Interviewer: The target is the archaeal hydrogenase maturation factor HypA: MHDAVIAKSILRDLEQYGSIKKAYLEIGELFGIEPDHLLEHLKEVSDIEFDVVQSKSEVICKDCKFKGQANITMRMHDFVLYDCPKCGSSVEVIKGDKIIIVKVEK

The starting nanobody, numbered sequentially along its chain, is: EVQLVESGGGLVQPGGSLRLSCTASGMTNSIDSMGWYRQAPGNQRELAATIYSSGRTDYADSVKGRFTISRDKNTVYLQMNSLKPEDTAVYYCHLLLPLSPLILRSYWGQGTQVTVSS

This is the structural model for those sequences.
């Protein structure tokens, strides 16, 4: 998914809060956008100040029952490949694959 | 407007129990998760317990076996047993709502003080 499309989706979702001056975002490490790239796009299309940080993932391995942070095997422009750090099998994501609007300031 | 109403904090002796409750209202979407974070003076806010819409629960290692989180619709409860002085903190209700398929919104209660002192 393109960074510009994600930036516009964030701004659309923020519209429900009315006029805001600052928003705090967490980007899951398994989401396919780097924080600096997202921030760059947000600045191009909005006067809102953004604080953007990356957050750790939590996954559960269906094979070995590992629960913890995913093993990231590749990060490209707009996708992330990951697996279980213990056995290398695919994992169920509990958190870290979405963007969270943590706080807004008006 | 989303609102969180917390109750149940207080002062208790070591080994005692407290039950926190938090009711969420004003949501337009299904709740992703509700839970409790805590913050002691000089520390960062940390997870104590979360319950997901699936019913799955997560606990910080420091509270496992002593705290039990449960949910009845839009109200989350935290039963805190065998309380220790180290559990002293402000406890914040946390609500996570989906706004869109990829974007969630976090909401916080005002916090309730829990003090465990001998």
């Amino acid at each position: 998914m393109h960074d510009a499309v994600i930036a516009k989706s964030i701004l659309r979702d923020l519209e429900q809060y009315g006029s805001i001056k600052k928003a705090y975002l967490e980007i899951g490490e398994l989401f396919g956008i780097e924080p600096d790239h997202l921030l760059e796009h947000l600045k191009e299309v909005s006067d809102i100040e953004f604080d953007v940080v990356q957050s750790k993932s939590e996954v559960i391995c269906k094979d070995c029952k590992f629960k913890g942070q995913a093993n990231i095997t590749m990060r490209m422009h707009d996708f992330v490949l990951y697996d279980c750090p213990k056995c290398g099998s695919s994992v169920e994501v509990i958190k870290g694959d979405k963007i969270i609007i943590v706080k807004v300031e008006k | 407007e989303v609102q969180l109403v917390e109750s149940g904090g207080g002062l208790v002796q070591p080994g005692g129990s407290l039950r926190l409750s938090c009711t969420a209202s004003g949501m337009t979407n299904s709740i992703d998760s509700m839970g409790w974070y805590r913050q002691a003076p000089g520390n960062q806010r940390e997870l104590a317990a979360t319950i997901y819409s699936s019913g799955r629960t997560d606990y910080a290692d420091s509270v496992k076996g002593r705290f039990t989180i449960s949910r009845d619709k839009n109200t989350v409860y935290l039963q805190m047993n065998s309380l220790k002085p180290e559990d002293t903190a402000v406890y914040y209700c946390h609500l996570l709502l989906p706004l869109s398929p990829l974007i969630l919104r976090s909401y916080w209660g005002q916090g309730t003080q829990v003090t465990v002192s001998s």

Designer: Every structure and binding effect here is computed rather than measured.

Interviewer: What does Leu104→Ile do in the binder's CDR3?

Designer: It is predicted to weaken binding greatly. Leucine lies against the target's Lys98 and Ile100, while its backbone hydrogen-bonds to strand residues Ile99 and Ile101. With isoleucine, the model cannot place the binder reliably. Branching closer to the backbone may disturb that pairing.

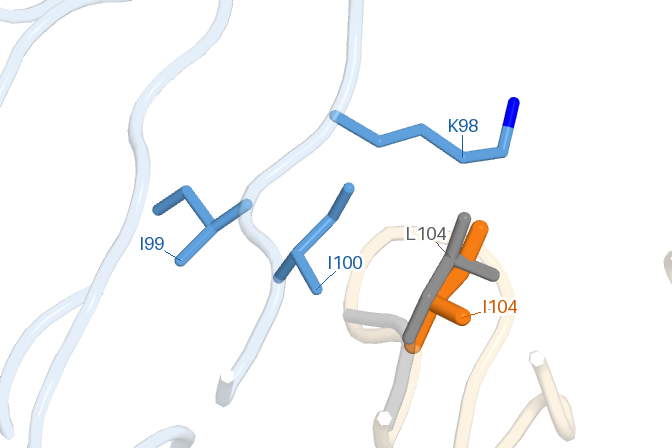
Leu104→Ile beside target Lys98, Ile99 and Ile100, with the old side chain gray, the new one orange and target residues blue. Here and below, any dashes link polar atoms that lie close in one sampled model; the text goes by what most predictions agree on, which may be fewer bonds.

Interviewer: And Tyr52→Phe, in CDR2?

Designer: Computed binding is essentially unchanged. Either ring rests on the target's Ile94, so the tyrosine hydroxyl seems dispensable. Tyrosine stays.

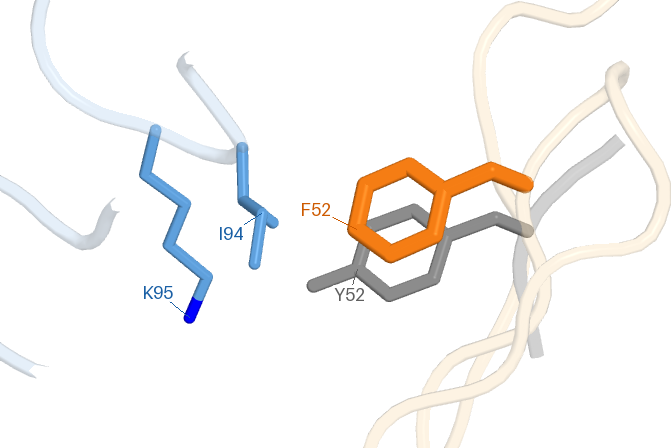
Tyr52→Phe with target Ile94 and Lys95.

Interviewer: What about Ile103→Tyr, in CDR3?

Designer: That variant is a far poorer predicted binder. Isoleucine nestles between the target's helix, at Ser9 and Ile10, and its strand, at Ile101. Tyrosine yields no trustworthy arrangement of the complex, perhaps because its long ring, with a polar tip, cannot fit a space suited to a compact hydrophobic group.

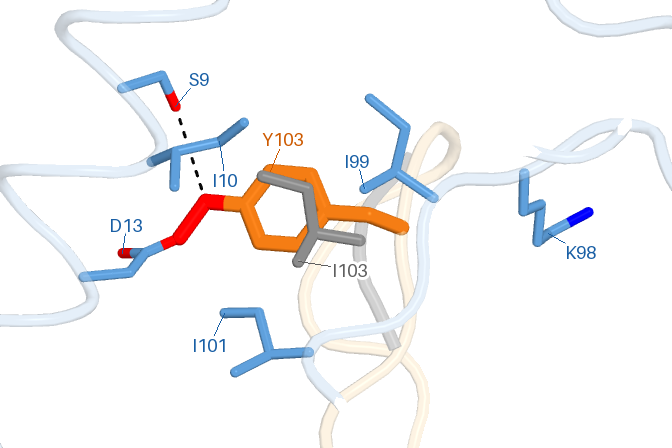
Ile103→Tyr among target residues including Ser9, Ile10 and Ile101.

Interviewer: How does Ser106→Glu fare in the same loop?

Designer: Computed binding goes up sharply, making this the best design so far. Glutamate keeps serine's backbone hydrogen bond to target Ile101 but loses the contact with Val102, and binder Arg56 leaves target Ile94. The target's nearby Lys103 might welcome a negative charge, but no salt bridge appears, so the contacts leave the gain unexplained.

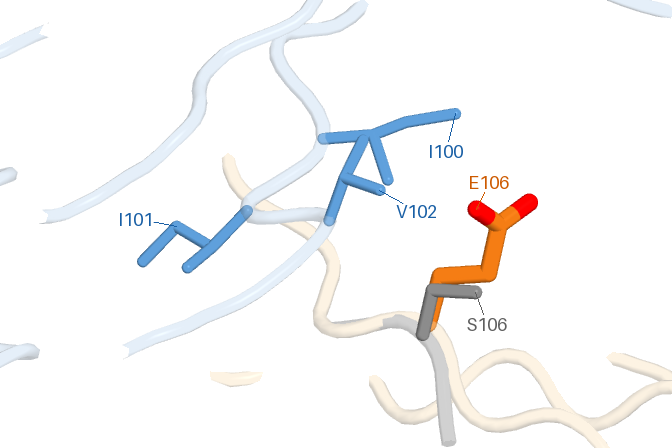
Ser106→Glu with target Ile100, Ile101 and Val102.

Interviewer: With Glu106 in place, what does Ser100→Ile do in CDR3?

Designer: By the model, the binder is much less likely to bind. Serine hydrogen-bonds to Asp13 on the target's helix, whereas isoleucine has no hydroxyl and only grazes Ser9. Binder Ile103 also loses target Ser9, and binder Arg105 its bond to the backbone of target Val102. Contacts gained by the binder's Arg56 and Glu106 apparently cannot compensate.

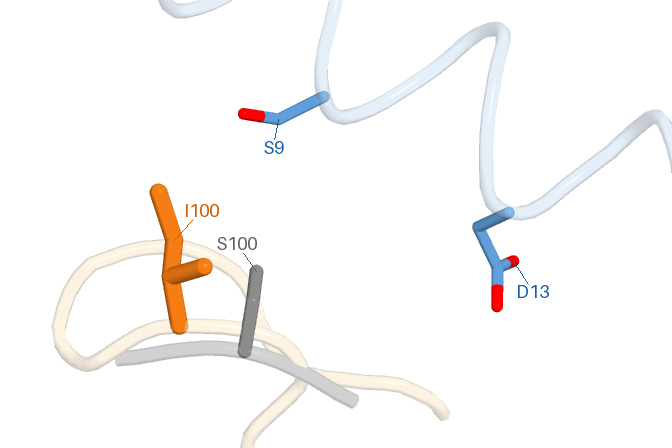
Ser100→Ile with target Ser9 and Asp13.

Interviewer: What happens with Arg105→Leu, also in CDR3?

Designer: Predicted binding drops steeply. Arginine stretches along the target's Tyr17 and Ile101 and hydrogen-bonds to the backbone of Val102. Leucine retains only the Ile101 contact. The position seems to call for both a long hydrocarbon stem and a hydrogen-bonding tip.

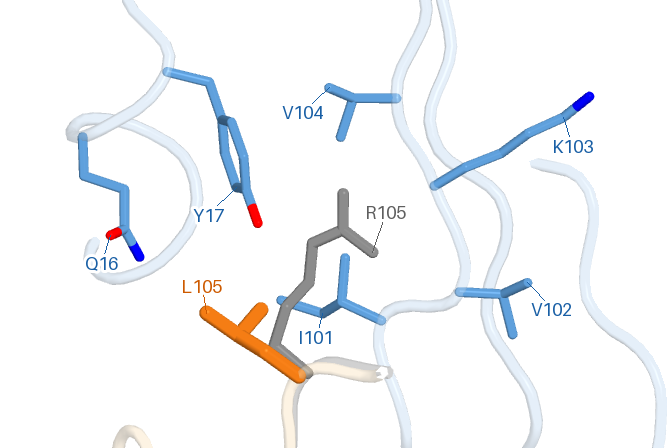
Arg105→Leu with target residues including Tyr17, Ile101 and Val102.

Interviewer: And Leu99→His, earlier in that loop?

Designer: It is predicted to weaken binding severely. Both side chains lean on target Asp13, but with histidine, binder Ser100 loses its hydrogen bond to that aspartate, and binder Arg105 loses target Ile101 and Val102. Binder Arg56 picks up target Ile60 and Ile94. The rigid, polar ring probably unsettles neighboring contacts that leucine accommodates.

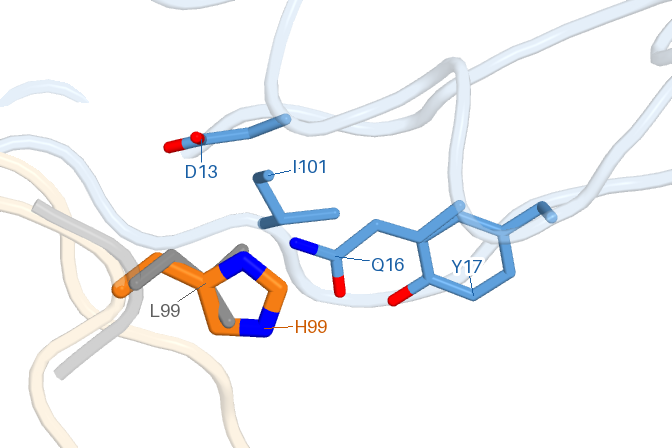
Leu99→His with target Asp13, Gln16, Tyr17 and Ile101.

Interviewer: What does Tyr59→Arg do in CDR2?

Designer: Computed binding holds level. Both residues merely brush the target's Lys67, so the added positive charge is probably too peripheral to matter. The replacement is not kept.

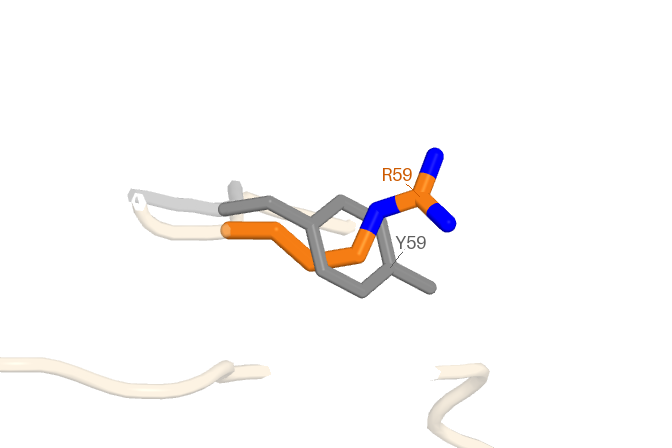
Tyr59→Arg, with no target residue near enough to draw.

Interviewer: How about Tyr107→Gln, at the end of CDR3?

Designer: This makes a poorer predicted binder. Tyrosine has only light contact with target Tyr17, and glutamine has no lasting contact at all. Binder Arg105 also loses its hold on target Ile101 and Val102, which suggests that the aromatic ring helps keep the arginine in position.

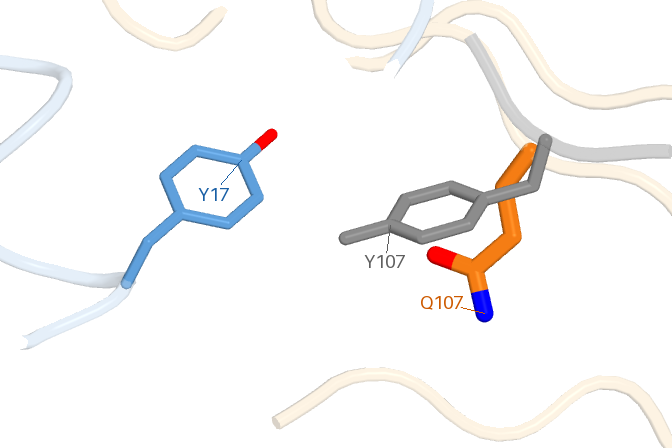
Tyr107→Gln with target Tyr17.

Interviewer: What does Tyr52→Val do?

Designer: Predicted binding hardly moves. The short valine gives up the ring's contact with target Ile94, so that contact appears to contribute little. Tyrosine is retained.

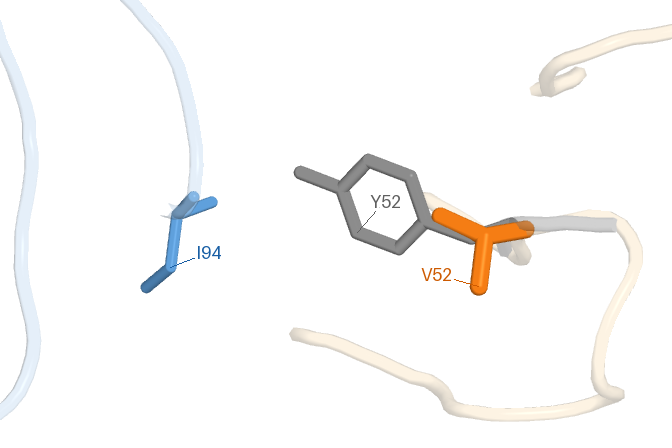
Tyr52→Val with target Ile94.

Interviewer: And Tyr52→Phe, now alongside Glu106?

Designer: The variant is about as likely to bind, by the model, as the best design so far. Phenylalanine meets target Ile94 just as tyrosine does, and it is not adopted.

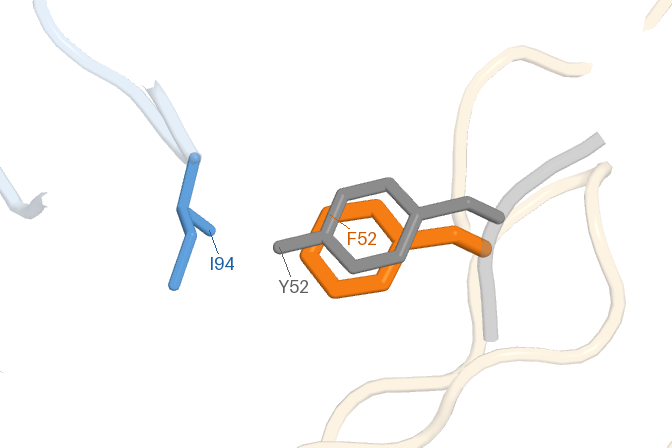
Tyr52→Phe with target Ile94.

Interviewer: What comes of Leu102→Ile, in CDR3?

Designer: There is no real change in computed binding. Both isomers touch Phe31 in a target loop and make the same backbone hydrogen bond to target Ile99. Branching near the backbone seems tolerated here, unlike at binder position 104. Leucine remains.

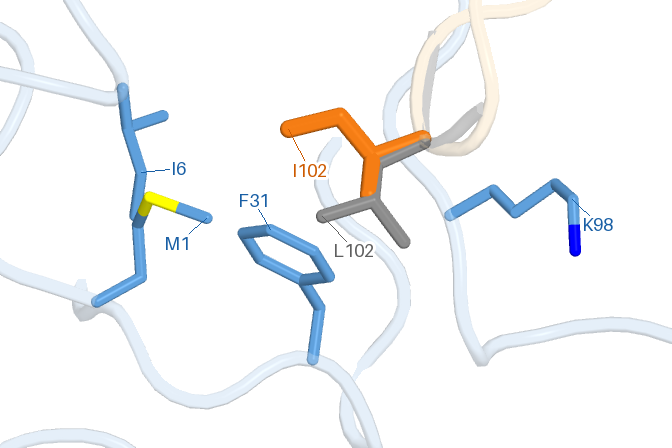
Leu102→Ile with target Met1, Ile6, Phe31 and Lys98.

Interviewer: And Ser100→Thr?

Designer: Computed binding goes down heavily. Threonine has a hydroxyl, yet it fails to reproduce serine's hydrogen bond to target Asp13 and only skims Ser9. As with isoleucine, binder Ile103 loses target Ser9 while binder Arg56 regains target Ile94. Both replacements branch at the first side-chain carbon, so I infer that this spot has little room for a branch.

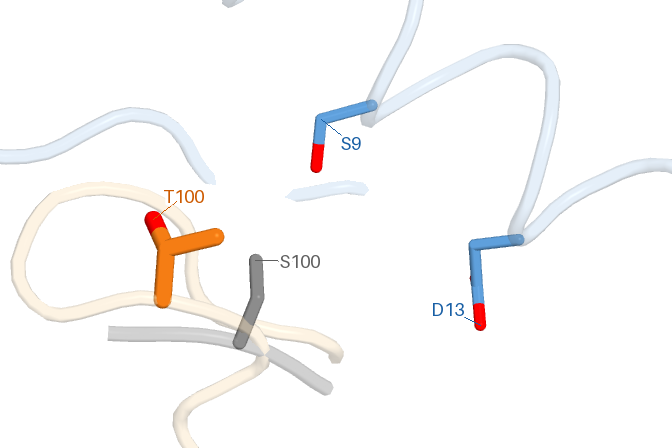
Ser100→Thr with target Ser9 and Asp13.

Interviewer: What about Leu102→Gly?

Designer: It is predicted to strengthen binding, and joins Glu106 in the best design so far. The contact with target Phe31 disappears, while the backbone hydrogen bond to target Ile99 survives. Glycine may let the loop turn more comfortably than leucine or isoleucine does, though the contacts alone do not explain the gain.

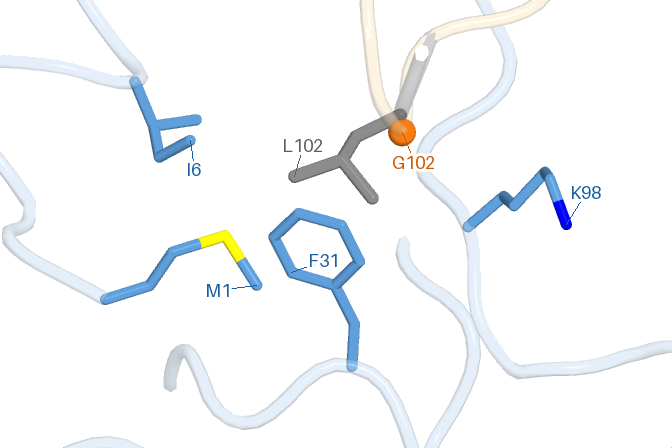
Leu102→Gly with target Met1, Ile6, Phe31 and Lys98.

Interviewer: How does Arg105→Leu fare with Gly102 present?

Designer: The variant is less likely to bind, by the model, though the penalty is smaller than before. Arginine here hydrogen-bonds to target Tyr17 and the backbones of Ile101 and Val102. Leucine loses those bonds but still lies against Tyr17 and Ile101. New hydrogen bonds, from binder Ser100's backbone to target Asp13 and from binder Tyr107 to target Gln16, may soften the loss. Arginine stays.

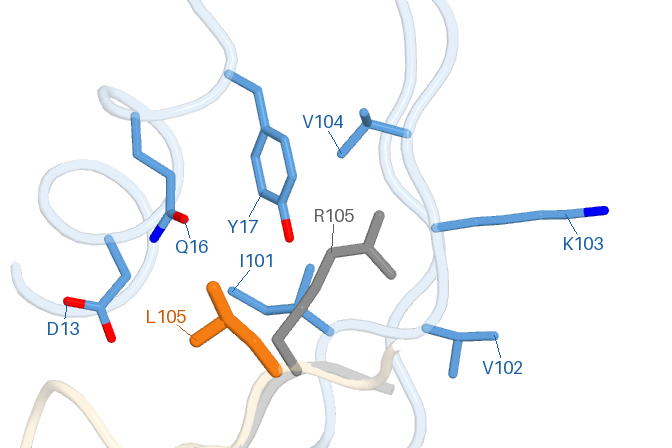
Arg105→Leu with target residues including Tyr17, Ile101 and Val102.

Interviewer: What does Asn29→His do in CDR1?

Designer: Computed binding stays about where it is. Asparagine has no persistent partner on the target, and histidine just reaches Gln16, while binder Leu96 loses target Ile100. Position 29 seems to lie on the fringe of the interface, and the replacement is left out.

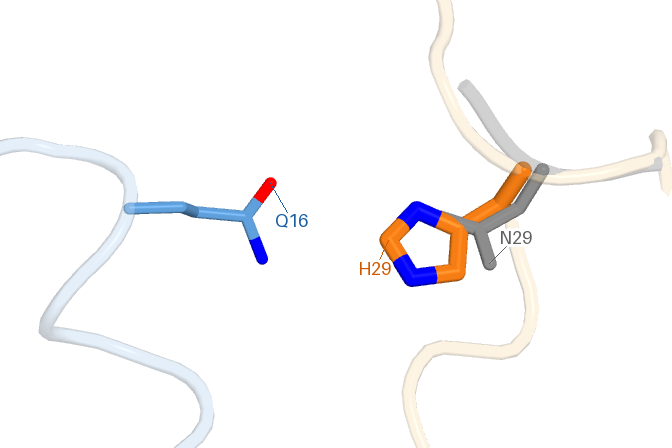
Asn29→His with target Gln16.

Interviewer: And Pro98→Ala, in CDR3?

Designer: That gives a better predicted binder, which becomes the best design so far. Neither residue has sustained contact with the target, but Thr28 in the binder's CDR1 gains a hydrogen bond to target Gln16. Proline's ring restricts the backbone, so removing it may let the loops settle differently, an indirect effect.

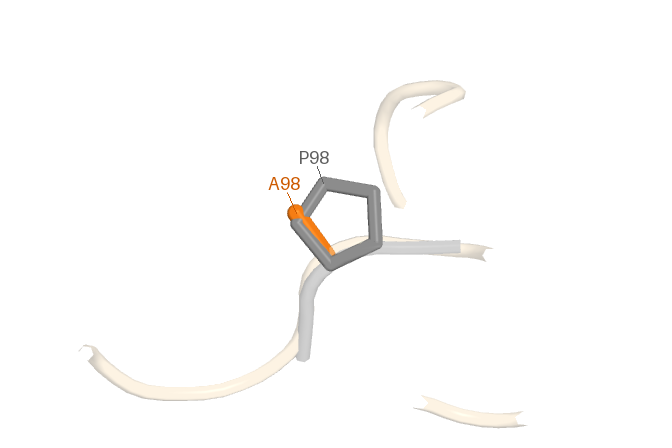
Pro98→Ala, with no target residue close enough to show.

Interviewer: What happens with Tyr52→His?

Designer: Predicted binding is much the same. Tyrosine by now makes only glancing contact with target Ile94, and histidine makes none that persists. As with phenylalanine and valine, little seems to depend on this side chain, and tyrosine is kept.

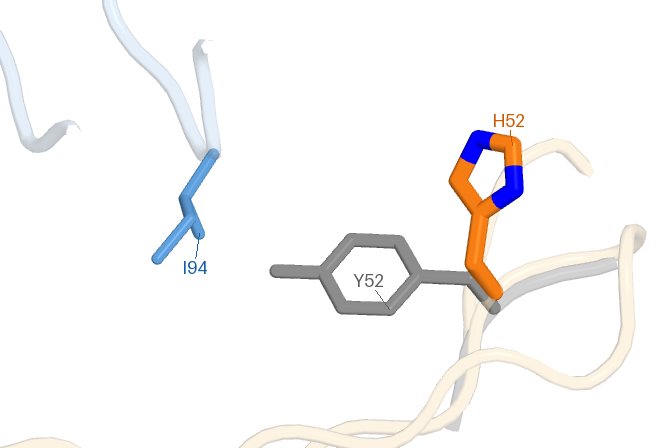
Tyr52→His with target Ile94.

Interviewer: And Thr28→Ser, in CDR1?

Designer: It neither raises nor lowers computed binding appreciably. Both hydroxyl-bearing residues hydrogen-bond to target Gln16, so threonine's methyl group seems unimportant here. Threonine stays.

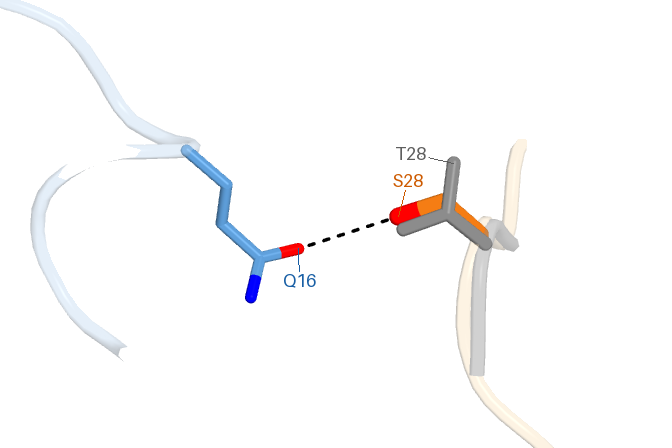
Thr28→Ser with target Gln16.

Interviewer: Which design comes out best overall?

Designer: The one carrying Pro98→Ala/Leu102→Gly/Ser106→Glu. It is a far better predicted binder than the starting nanobody, and the model is confident in its interface. Its sequence is: EVQLVESGGGLVQPGGSLRLSCTASGMTNSIDSMGWYRQAPGNQRELAATIYSSGRTDYADSVKGRFTISRDKNTVYLQMNSLKPEDTAVYYCHLLLALSPGILREYWGQGTQVTVSS

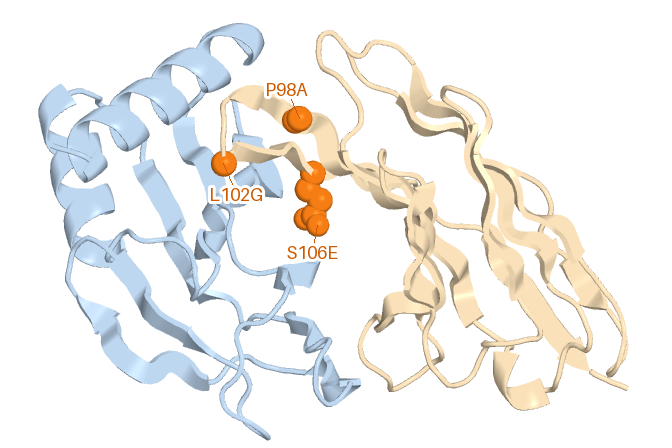
The whole final complex, with the target pale blue, the binder pale orange and the side chains that differ from the start as orange spheres.

Interviewer: What does this target want from a binder?

Designer: The predictions favor a CDR3 that pairs its backbone with the target's strand at Ile99 and Ile101 while presenting side chains to the adjacent helix. Binder positions 102, 104 and 106 supply that pairing. Glycine does best among the residues tried at 102, leucine is preferred at 104, and glutamate is preferred at 106, where it ends up against target Ile100.

Toward the helix, the model favors binder Leu99 against target Asp13, a small Ser100 hydrogen-bonding to that same aspartate, and a compact, hydrophobic Ile103 between helix and strand. It also favors the long Arg105, which spans target Tyr17 and the strand backbone, with an aromatic Tyr107 that may support it. Alanine suits binder position 98 better than proline.

At the edges, either threonine or serine at binder position 28 reaches target Gln16, and positions 29, 52 and 59 tolerate the replacements tried. Binder Leu96 touches target Ile100, and binder Asp58 forms a salt bridge with target Lys67 while sitting near the like-charged Glu58, but neither binder residue is varied, so their worth is unknown.

In the binder, the predictions argue against histidine at 99, branched residues at 100, a bulky ring at 103, isoleucine at 104, loss of the hydrogen-bonding tip at 105 and glutamine at 107. Along this stretch of CDR3, even a chemically conservative replacement can cost a great deal of predicted binding.